Client: The target is an ankyrin repeat domain-containing protein from an unclassified Streptomyces, possibly just one domain of it. The binder is an antibody Fv.

Target sequence: MDMPDRLTRAAENGDAAAVARLLDAGAEADAPNSVRRTALDLAVNAGHVDVVRLLLAAGRIRADGRVSTTSRRRCSGRRCAPTPR

Starting design: VH: EVQLQESGPSLVKPSQTLSLTCSVTGDSITRKYLSWIRKFPGNKLEYMGYILVDGTTRYHPSLKSRISITRDTSKNQHYLQLSSVTTEDTATYYCANLSLEYWGEGTLVTVSA VL: DIVLTQSPATLSVTPGDSVSLSCRASQSVNEDIHWYQQKSHESPRLLIKYASSLASGIPSRFSGSGSGTDFTLSINSVETEDFGMYFCQQSEGSLVTFGGGTKLEIK

In silico complex, binder last:
Amino acid sequence: MDMPDRLTRAAENGDAAAVARLLDAGAEADAPNSVRRTALDLAVNAGHVDVVRLLLAAGRIRADGRVSTTSRRRCSGRRCAPTPR
Amino acid sequence: EVQLQESGPSLVKPSQTLSLTCSVTGDSITRKYLSWIRKFPGNKLEYMGYILVDGTTRYHPSLKSRISITRDTSKNQHYLQLSSVTTEDTATYYCANLSLEYWGEGTLVTVSA
Amino acid sequence: DIVLTQSPATLSVTPGDSVSLSCRASQSVNEDIHWYQQKSHESPRLLIKYASSLASGIPSRFSGSGSGTDFTLSINSVETEDFGMYFCQQSEGSLVTFGGGTKLEIK
């Protein structure tokens, strides 16, 4: 089982700690699994609000933490923040 | 490329509170979430708990009444407090990222009168 | 809590021997088993993640296998730098647990 499959399974199950561990181990927050579903899609569909918040926060940290306040970002707020959370 | 370093007193008296700091350097999400682990004499490892990006904590059930994990994101520091210590809390304490891939050097804390 | 039982407690070998270390879980942990090496006065070093995936920078003489409750760490042709403690760790349960460890020592 590859990292996208592990991440999406954890997200669908609502396991926020497992999601955080996988992200910490280098899983890409928005990577689709082998059936083209993302962790965010599955967490939203299953109603796991804590996982949704974690995935959105992890995406913002990756996008913002390296760039800080400079304008060298490619991942703008449009993609990283579909709704304020 | 994250680096972790524990700091704090090496000797604590029984009934006192053990307080440790983990300083995080490097460009990593670990600035937002972290684990604490301890190793007892005799090579037994115990996972103490974690803190997540939203501040949610989870603690080992045997420590739940005595442990507090907190952080200061402006200083890139995480804190462990363990109250009412006994000699059974003597251990080497580590901070680590949540996946347990990166560990600090560890700090030996001895609880002795 | 999920109990991880490692065996043997101590394994005495000569460099060049091939060895297998066992980790058994009290309930299924799927593939959520990770293996660490810890030498004296050092921090644990991740060897194997998710039962069988070699961690970055770890020599290919290390390998992992198993799923569910029965897991094995194998070292093909032990080298002198391999002596030390080995721990398995699971994160399938609500809280992480470690095995009691296997000491690999020179015969």
């Amino acid at each position: 089982m590859d990292m996208p499959d592990r991440l999406t399974r954890a997200a669908e199950n609502g396991d926020a700690a497992a999601v955080a561990r996988l992200l910490d181990a280098g899983a890409e927050a928005d990577a689709p699994n082998s059936v083209r579903r993302t962790a965010l899609d599955l967490a939203v569909n299953a109603g796991h609000v804590d996982v949704v918040r974690l995935l959105l926060a992890a995406g913002r940290i990756r996008a913002d933490g390296r760039v800080s306040t400079t304008s060298r970002r490619r991942c703008s707020g449009r993609r990283c923040a579909p709704t304020p959370r | 490329e994250v680096q972790l370093q524990e700091s704090g007193p090496s000797l604590v008296k029984p009934s006192q509170t053990l307080s440790l700091t983990c300083s995080v350097t490097g460009d990593s999400i670990t600035r937002k979430y972290l684990s604490w682990i301890r190793k007892f004499p005799g090579n037994k490892l115990e996972y103490m708990g974690y803190i997540l990006v939203d501040g949610t904590t989870r603690y080992h059930p045997s420590l739940k009444s005595r442990i507090s994990i907190t952080r200061d994101t402006s200083k890139n520091q995480h804190y462990l407090q363990l109250s009412s210590v006994t000699t059974e809390d003597t251990a080497t304490y580590y901070c680590a990222n949540l996946s347990l891939e990166y560990w600090g050097e560890g700090t030996l804390v001895t609880v002795s009168a | 809590d999920i109990v991880l039982t490692q065996s043997p407690a101590t394994l005495s070998v000569t460099p060049g021997d091939s060895v297998s270390l066992s980790c058994r879980a009290s309930q299924s942990v799927n593939e959520d088993i990770h293996w660490y090496q810890q030498k004296s006065h050092e921090s644990p070093r991740l060897l194997i993640k998710y039962a069988s995936s070699l961690a970055s920078g770890i020599p290919s003489r290390f390998s992992g296998s198993g799923s569910g409750t029965d897991f094995t760490l194998s070292i093909n042709s032990v080298e002198t730098e391999d002596f030390g403690m080995y721990f398995c760790q699971q994160s399938e349960g609500s809280l992480v647990t470690f095995g009691g460890g296997t000491k690999l020592e020179i015969k």

Where do they meet?

Consultant: On a helical patch of the target that mixes charged R6, R21 and D24 with nonpolar A17, A20, L22, A25, L54 and I61. Every structure and outcome here is a computational prediction, judged at the binding interface, and none is measured. Numbering runs sequentially along each chain.

Initially, heavy-chain N97, L98 and S99 in CDR-H3 hydrogen-bond to target D24, while the other heavy-chain loops cover mostly nonpolar surface. Light-chain Y50 lies against target R6 and L22, and light-chain S91 meets target R21.

Client: The starting design is our running best, then. What does heavy-chain S99A do?

Consultant: It ranks about the same and is not kept. Alanine gives up serine's side-chain hydrogen bond to target D24, but retains the backbone bond and the packing against target D24 and A25. The hydroxyl appears dispensable.

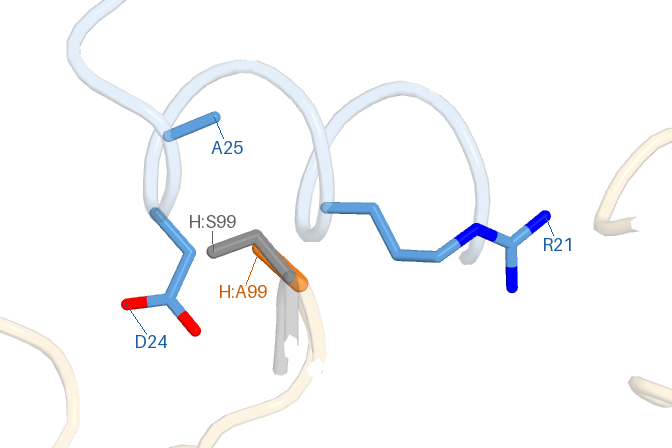
Heavy-chain S99A beside target R21, D24 and A25, with the old side chain gray, the new one orange and target residues blue. Only one of the repeated predictions is pictured each time, with dashes for its possible hydrogen bonds; the text counts only contacts that most of the models share.

Client: How about heavy-chain K32F + light-chain Y50E?

Consultant: That pair ranks far worse. The lysine in CDR-H1 originally rests on target I61, and the tyrosine in CDR-L2 on target R6 and L22. The variant cannot be placed reliably, so its contacts are unknown, and this trial cannot separate the mutations.

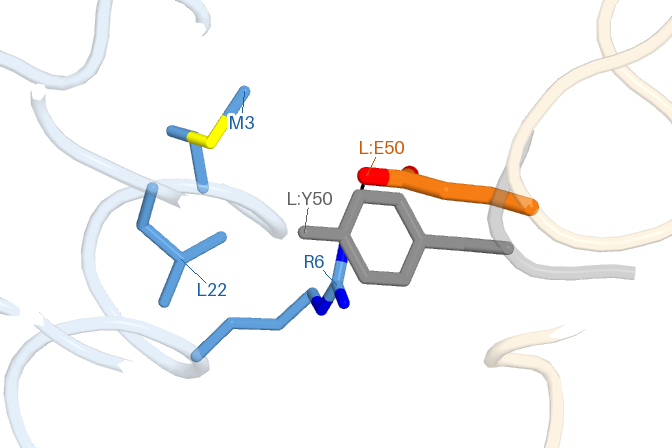
Light-chain Y50E with target M3, R6 and L22.

Client: And light-chain E31D, in CDR-L1?

Consultant: The ranking is essentially unchanged, so the running best stays. Glutamate only grazes target R6, whereas the shorter aspartate forms a salt bridge with it. The charges suit each other, but bring no clear gain here.

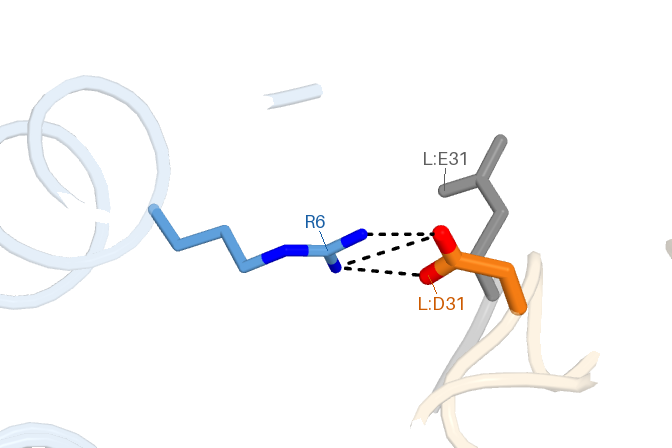
Light-chain E31D with target R6.

Client: What happens with light-chain Y50V?

Consultant: It is expected to hurt. Valine still touches target R6 but no longer reaches L22. Elsewhere, heavy-chain Y33 loses its packing on target D24, while heavy-chain L52 meets target L54 and light-chain D32 forms a salt bridge with target R6. Those gains apparently cannot replace the broad aromatic ring.

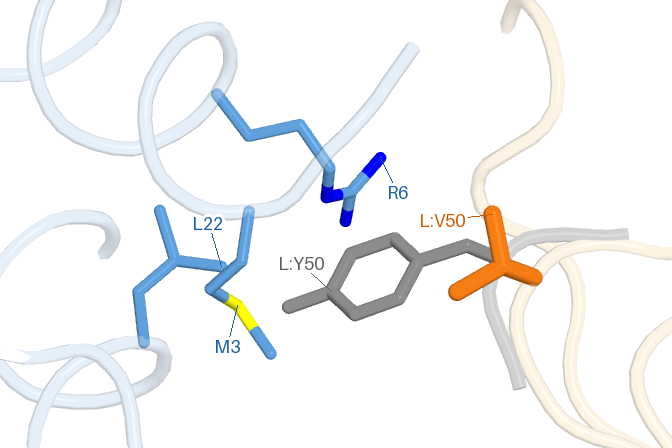
Light-chain Y50V near target M3, R6 and L22.

Client: What about heavy-chain L98I?

Consultant: It ranks level with the running best and is set aside. Isoleucine preserves the packing on target A20 and R21 and the backbone hydrogen bond to D24, and now also leans on D24. Either aliphatic shape seems to fit.

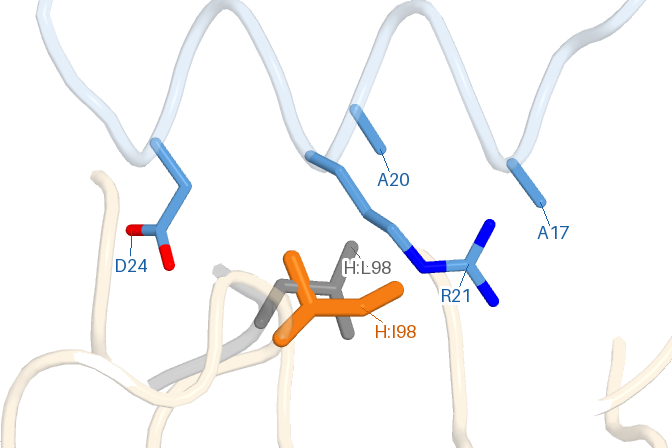
Heavy-chain L98I among target A17, A20, R21 and D24.

Client: And next door, heavy-chain N97Y?

Consultant: This variant is less likely to bind, by the model. Asparagine sits against target D24 and hydrogen-bonds to it, while with tyrosine no dependable arrangement emerges. The ring may be too bulky for this polar spot.

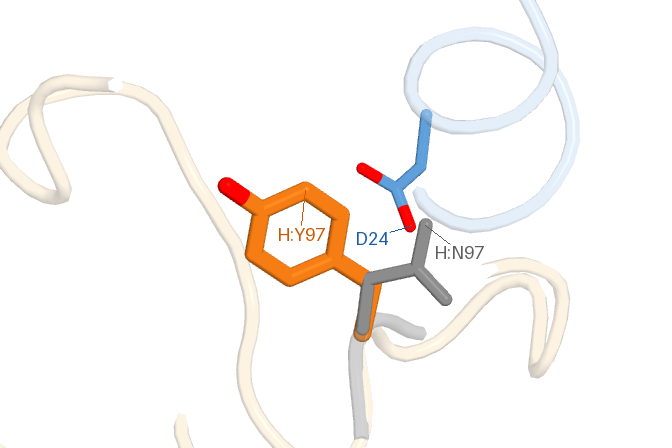
Heavy-chain N97Y, overlaid on the earlier design's pose, with target D24.

Client: How does heavy-chain T30H + light-chain E31W fare?

Consultant: It ranks lower. In CDR-H1, histidine hydrogen-bonds to target D24, which threonine only brushes. Tryptophan exchanges glutamate's faint contact with target R6 for packing on target M1. These contacts do not explain the decline, and neither mutation can be singled out.

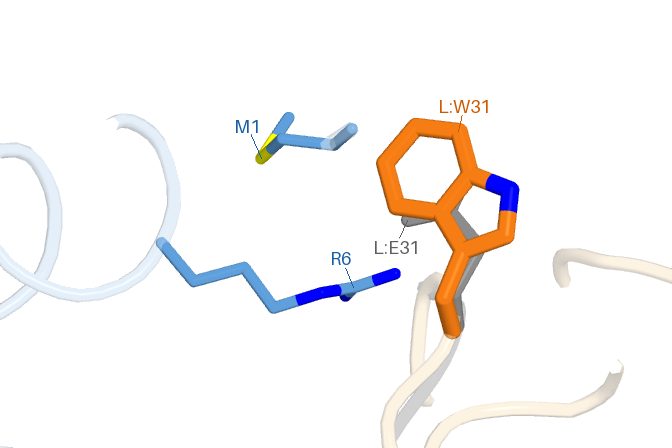
Light-chain E31W with target M1 and R6.

Client: What does heavy-chain D27N change?

Consultant: The ranking hardly moves. Neither residue at this CDR-H1 position keeps a consistent contact with the target, which may be why removing the charge matters little.

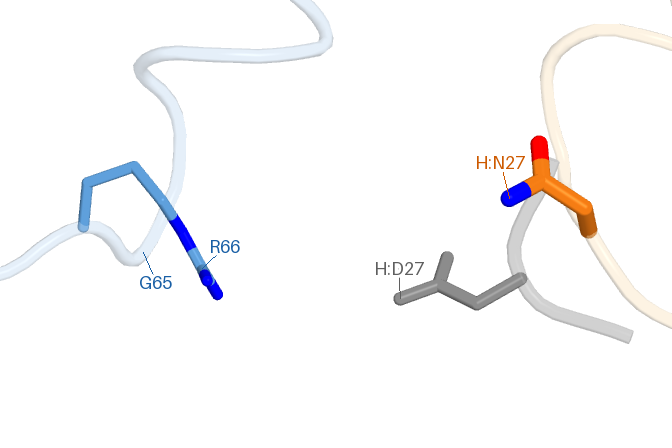
Heavy-chain D27N with target G65 and R66.

Client: What about heavy-chain L98I + light-chain Y50R?

Consultant: Together they rank worse. Isoleucine again keeps leucine's contacts and adds packing on target D24. Arginine touches target R6 but loses L22, and brings positive charges close together. Heavy-chain Y33 also trades packing on target D24 for L54. Since heavy-chain L98I alone is neutral, the arginine is the likelier cause, through repulsion or loss of the ring.

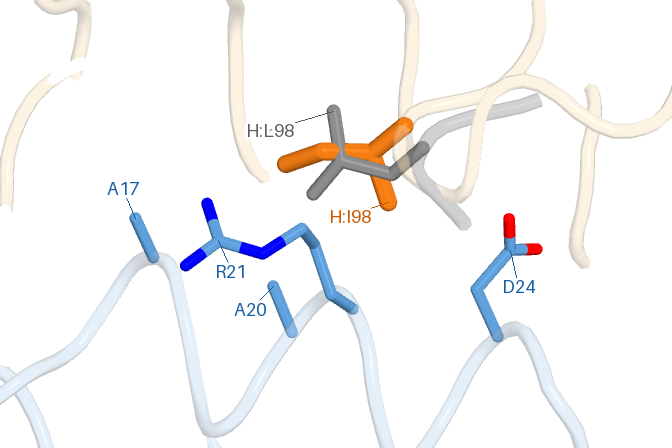
Heavy-chain L98I beside target A17, A20, R21 and D24.

Client: And heavy-chain L98P + light-chain Y50K?

Consultant: That variant ranks far lower, and has no trustworthy placement. Proline lacks the backbone NH that leucine probably offers target D24, while lysine replaces the ring beside target R6 with a like charge. Either could plausibly do harm.

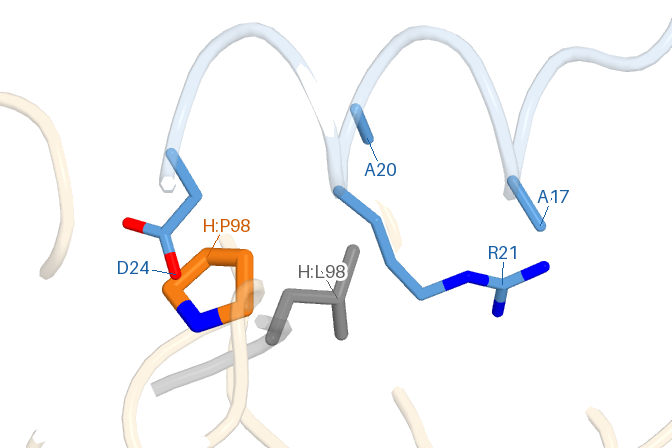
Heavy-chain L98P, overlaid on the earlier design's pose, with target A20, R21 and D24.

Client: How does heavy-chain T30R compare?

Consultant: It comes out about even and is not carried forward. Where threonine scarcely reaches target D24, arginine lies against it and hydrogen-bonds to its backbone. Added contact need not improve a design.

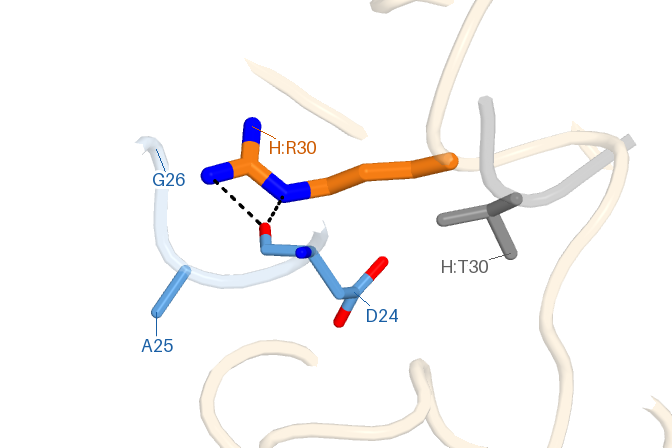
Heavy-chain T30R with target D24, A25 and G26.

Client: What does light-chain Y50E do by itself?

Consultant: It ranks far worse. Tyrosine's packing on target R6 and L22 gives way to an uncertain pose, so this mutation could account for the earlier result with heavy-chain K32F. An acid might look a natural partner for arginine, but every variant replacing this tyrosine ranks lower, suggesting that the ring matters more than charge.

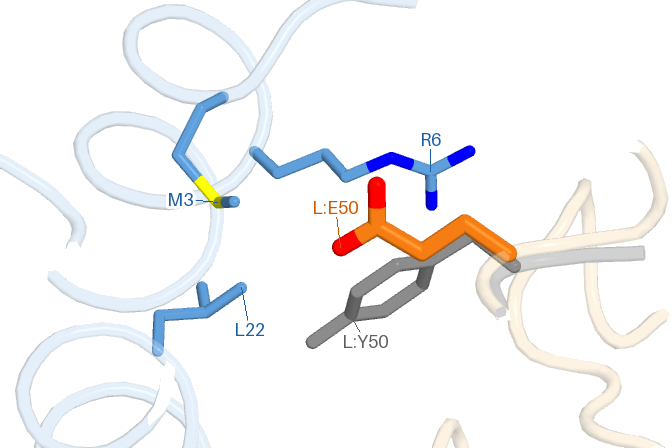
Light-chain Y50E beside target M3, R6 and L22.

Client: What about heavy-chain I29L + heavy-chain S99D?

Consultant: The pair is expected to hurt badly. Originally the isoleucine in CDR-H1 contacts target I61 and the serine bonds to target D24, but the variant's contacts cannot be assigned. Repulsion between the new aspartate and target D24 is a reasonable guess, though neither mutation is tested alone.

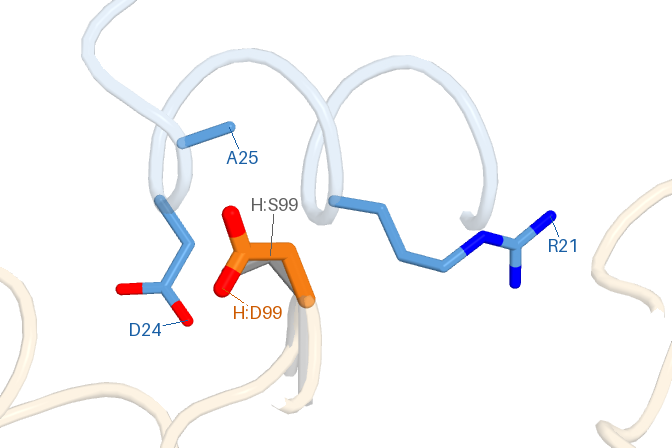
Heavy-chain S99D with target R21, D24 and A25.

Client: And light-chain V96D, in CDR-L3?

Consultant: It ranks lower. Valine makes only glancing contact with target R21, and aspartate forms a salt bridge to it, so the contacts do not account for the result. Perhaps taking the charge out of water costs more than the pairing returns.

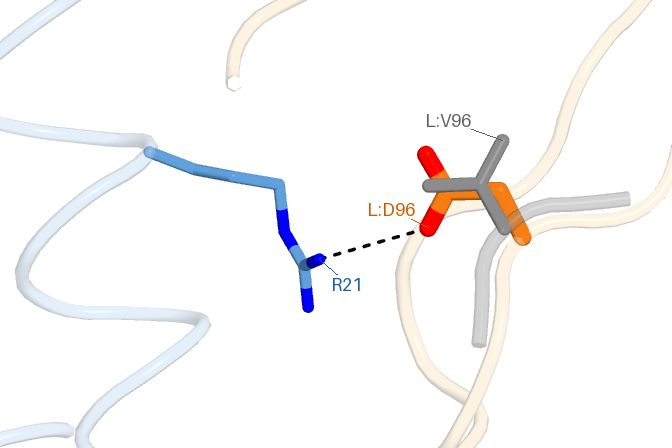
Light-chain V96D with target R21.

Client: What comes of combining heavy-chain S99A + light-chain E31D?

Consultant: This ranks better and becomes the running best, with both mutations carried forward. Alanine keeps the backbone bond to target D24 and the packing on A25, but loses serine's side-chain bond and packing with D24. Aspartate again forms its salt bridge with target R6.

CDR-H2 also engages differently: heavy-chain L52 settles against target A20 and L54, and heavy-chain D54 forms a salt bridge with target R53. Packing is lost between heavy-chain Y33 and target D24, heavy-chain V53 and target L54, and light-chain Y50 and target L22. Each mutation is neutral alone, so the gain belongs to the pair, possibly through this rearrangement.

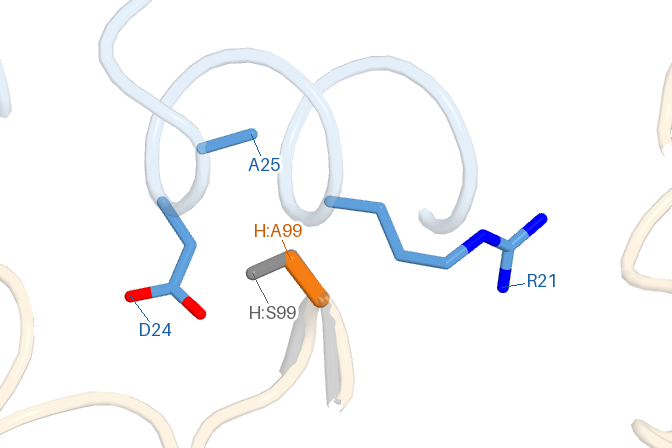
Heavy-chain S99A near target R21, D24 and A25.

Client: From there, what about heavy-chain I29G + light-chain D31F?

Consultant: It is far less likely to bind, by the model. Glycine loses isoleucine's contact with target I61, phenylalanine loses the salt bridge to target R6, and neither finds a lasting partner. The bridge from heavy-chain D54 to target R53 also goes, although heavy-chain Y33 regains packing on target D24. Lost charge pairs and a looser loop may both contribute.

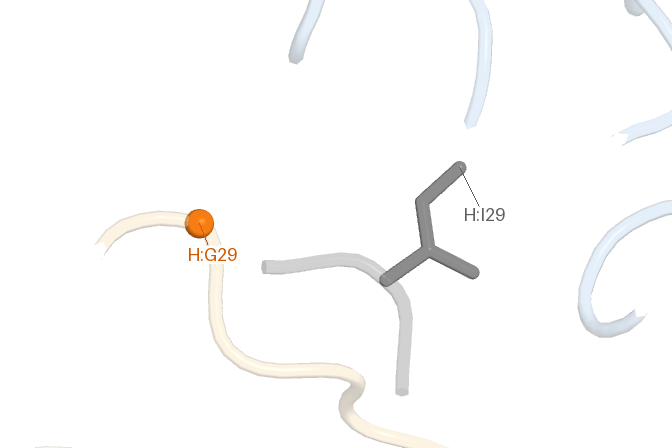
Heavy-chain I29G, with the old binder overlaid on the new pose and no target residue near enough to draw.

Client: What does heavy-chain Y33A do?

Consultant: It ranks higher and is kept in the running best. This CDR-H1 tyrosine rests on target A20, whereas alanine makes no stable contact. Heavy-chain I29 now packs against target D24, and heavy-chain D54 against target L54. Meanwhile, heavy-chain V53 loses contact with target A57, and heavy-chain D27 comes near the like-charged target D24. Removing the ring may let neighboring residues settle well enough to outweigh those costs.

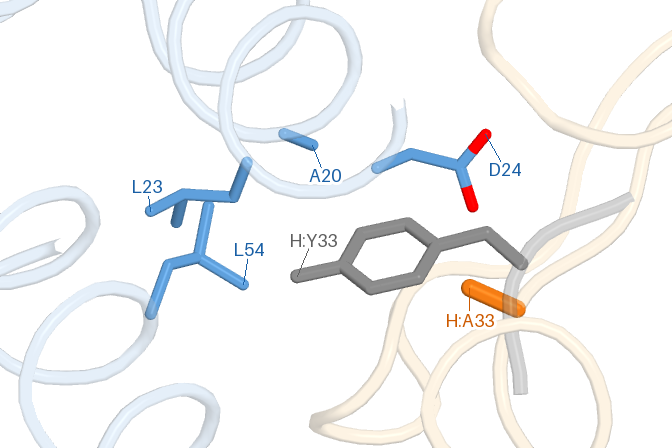
Heavy-chain Y33A with target A20, L23, D24 and L54.

Client: And heavy-chain L98Y + light-chain D31Y?

Consultant: That ranks far worse than the running best. There, leucine fits against target A20, R21 and D24, and aspartate pairs with target R6. With the tyrosines, no reliable pose is found. Crowding in CDR-H3 and removal of the acid are both possible causes.

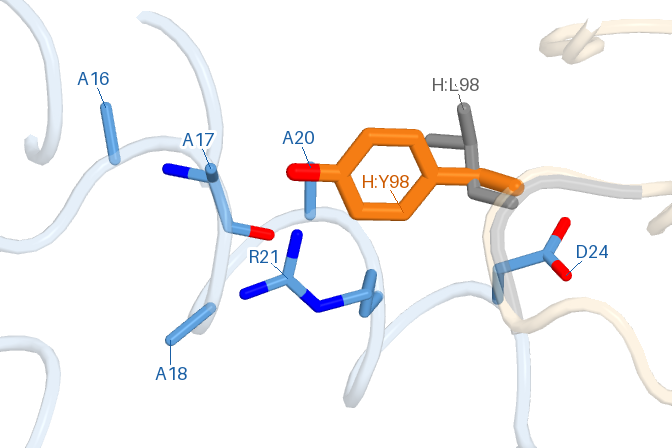
Heavy-chain L98Y, overlaid on the earlier design's pose, with target A17, A20, R21 and D24.

Client: Which design is best overall?

Consultant: The one carrying heavy-chain Y33A + heavy-chain S99A + light-chain E31D. It ranks far better than the start, and its interface is predicted with moderate confidence.

Final design: VH: EVQLQESGPSLVKPSQTLSLTCSVTGDSITRKALSWIRKFPGNKLEYMGYILVDGTTRYHPSLKSRISITRDTSKNQHYLQLSSVTTEDTATYYCANLALEYWGEGTLVTVSA VL: DIVLTQSPATLSVTPGDSVSLSCRASQSVNDDIHWYQQKSHESPRLLIKYASSLASGIPSRFSGSGSGTDFTLSINSVETEDFGMYFCQQSEGSLVTFGGGTKLEIK

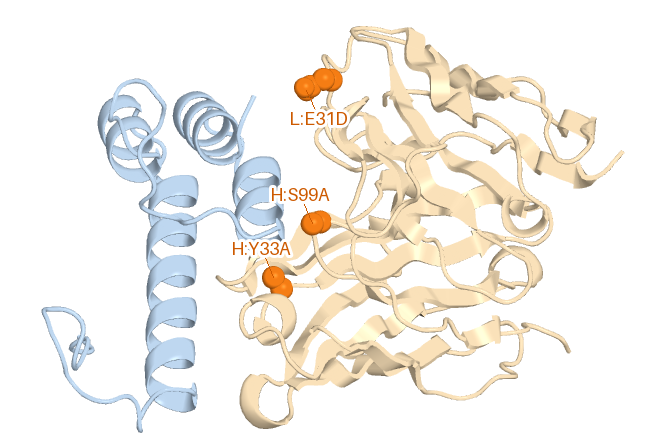
The whole final complex, with the target pale blue, the binder pale orange, and heavy-chain Y33A, heavy-chain S99A and light-chain E31D as orange spheres.

Client: So what does this target want from a binder?

Consultant: The predictions favor hydrogen bonds around target D24, from heavy-chain T30 and N97 and the backbones of heavy-chain L98 and A99. On the heavy chain, that means a compact polar residue at 97, leucine or isoleucine at 98, and something small and uncharged at 99. Alanine is also preferred to tyrosine at heavy-chain 33, at least once heavy-chain S99A and light-chain E31D are both present.

Around that center, they favor tyrosine at light-chain 50 and aspartate at light-chain 31 facing target R6, with the aspartate helping when paired with heavy-chain A99. Light-chain S91 holds target R21, and heavy-chain D54 pairs with target R53. Heavy-chain Y50 and L52 cover target A17, A20 and L54, while heavy-chain K32 and V53 cover target I61.

They argue against replacing light-chain Y50, or putting tyrosine at heavy-chain 97 or aspartate at light-chain 96. From combined mutations only, they also caution against proline or tyrosine at heavy-chain 98, aspartate at heavy-chain 99, glycine at heavy-chain 29 and aromatics at light-chain 31. An extra salt bridge or hydrogen bond is not, by itself, a reason to expect stronger binding.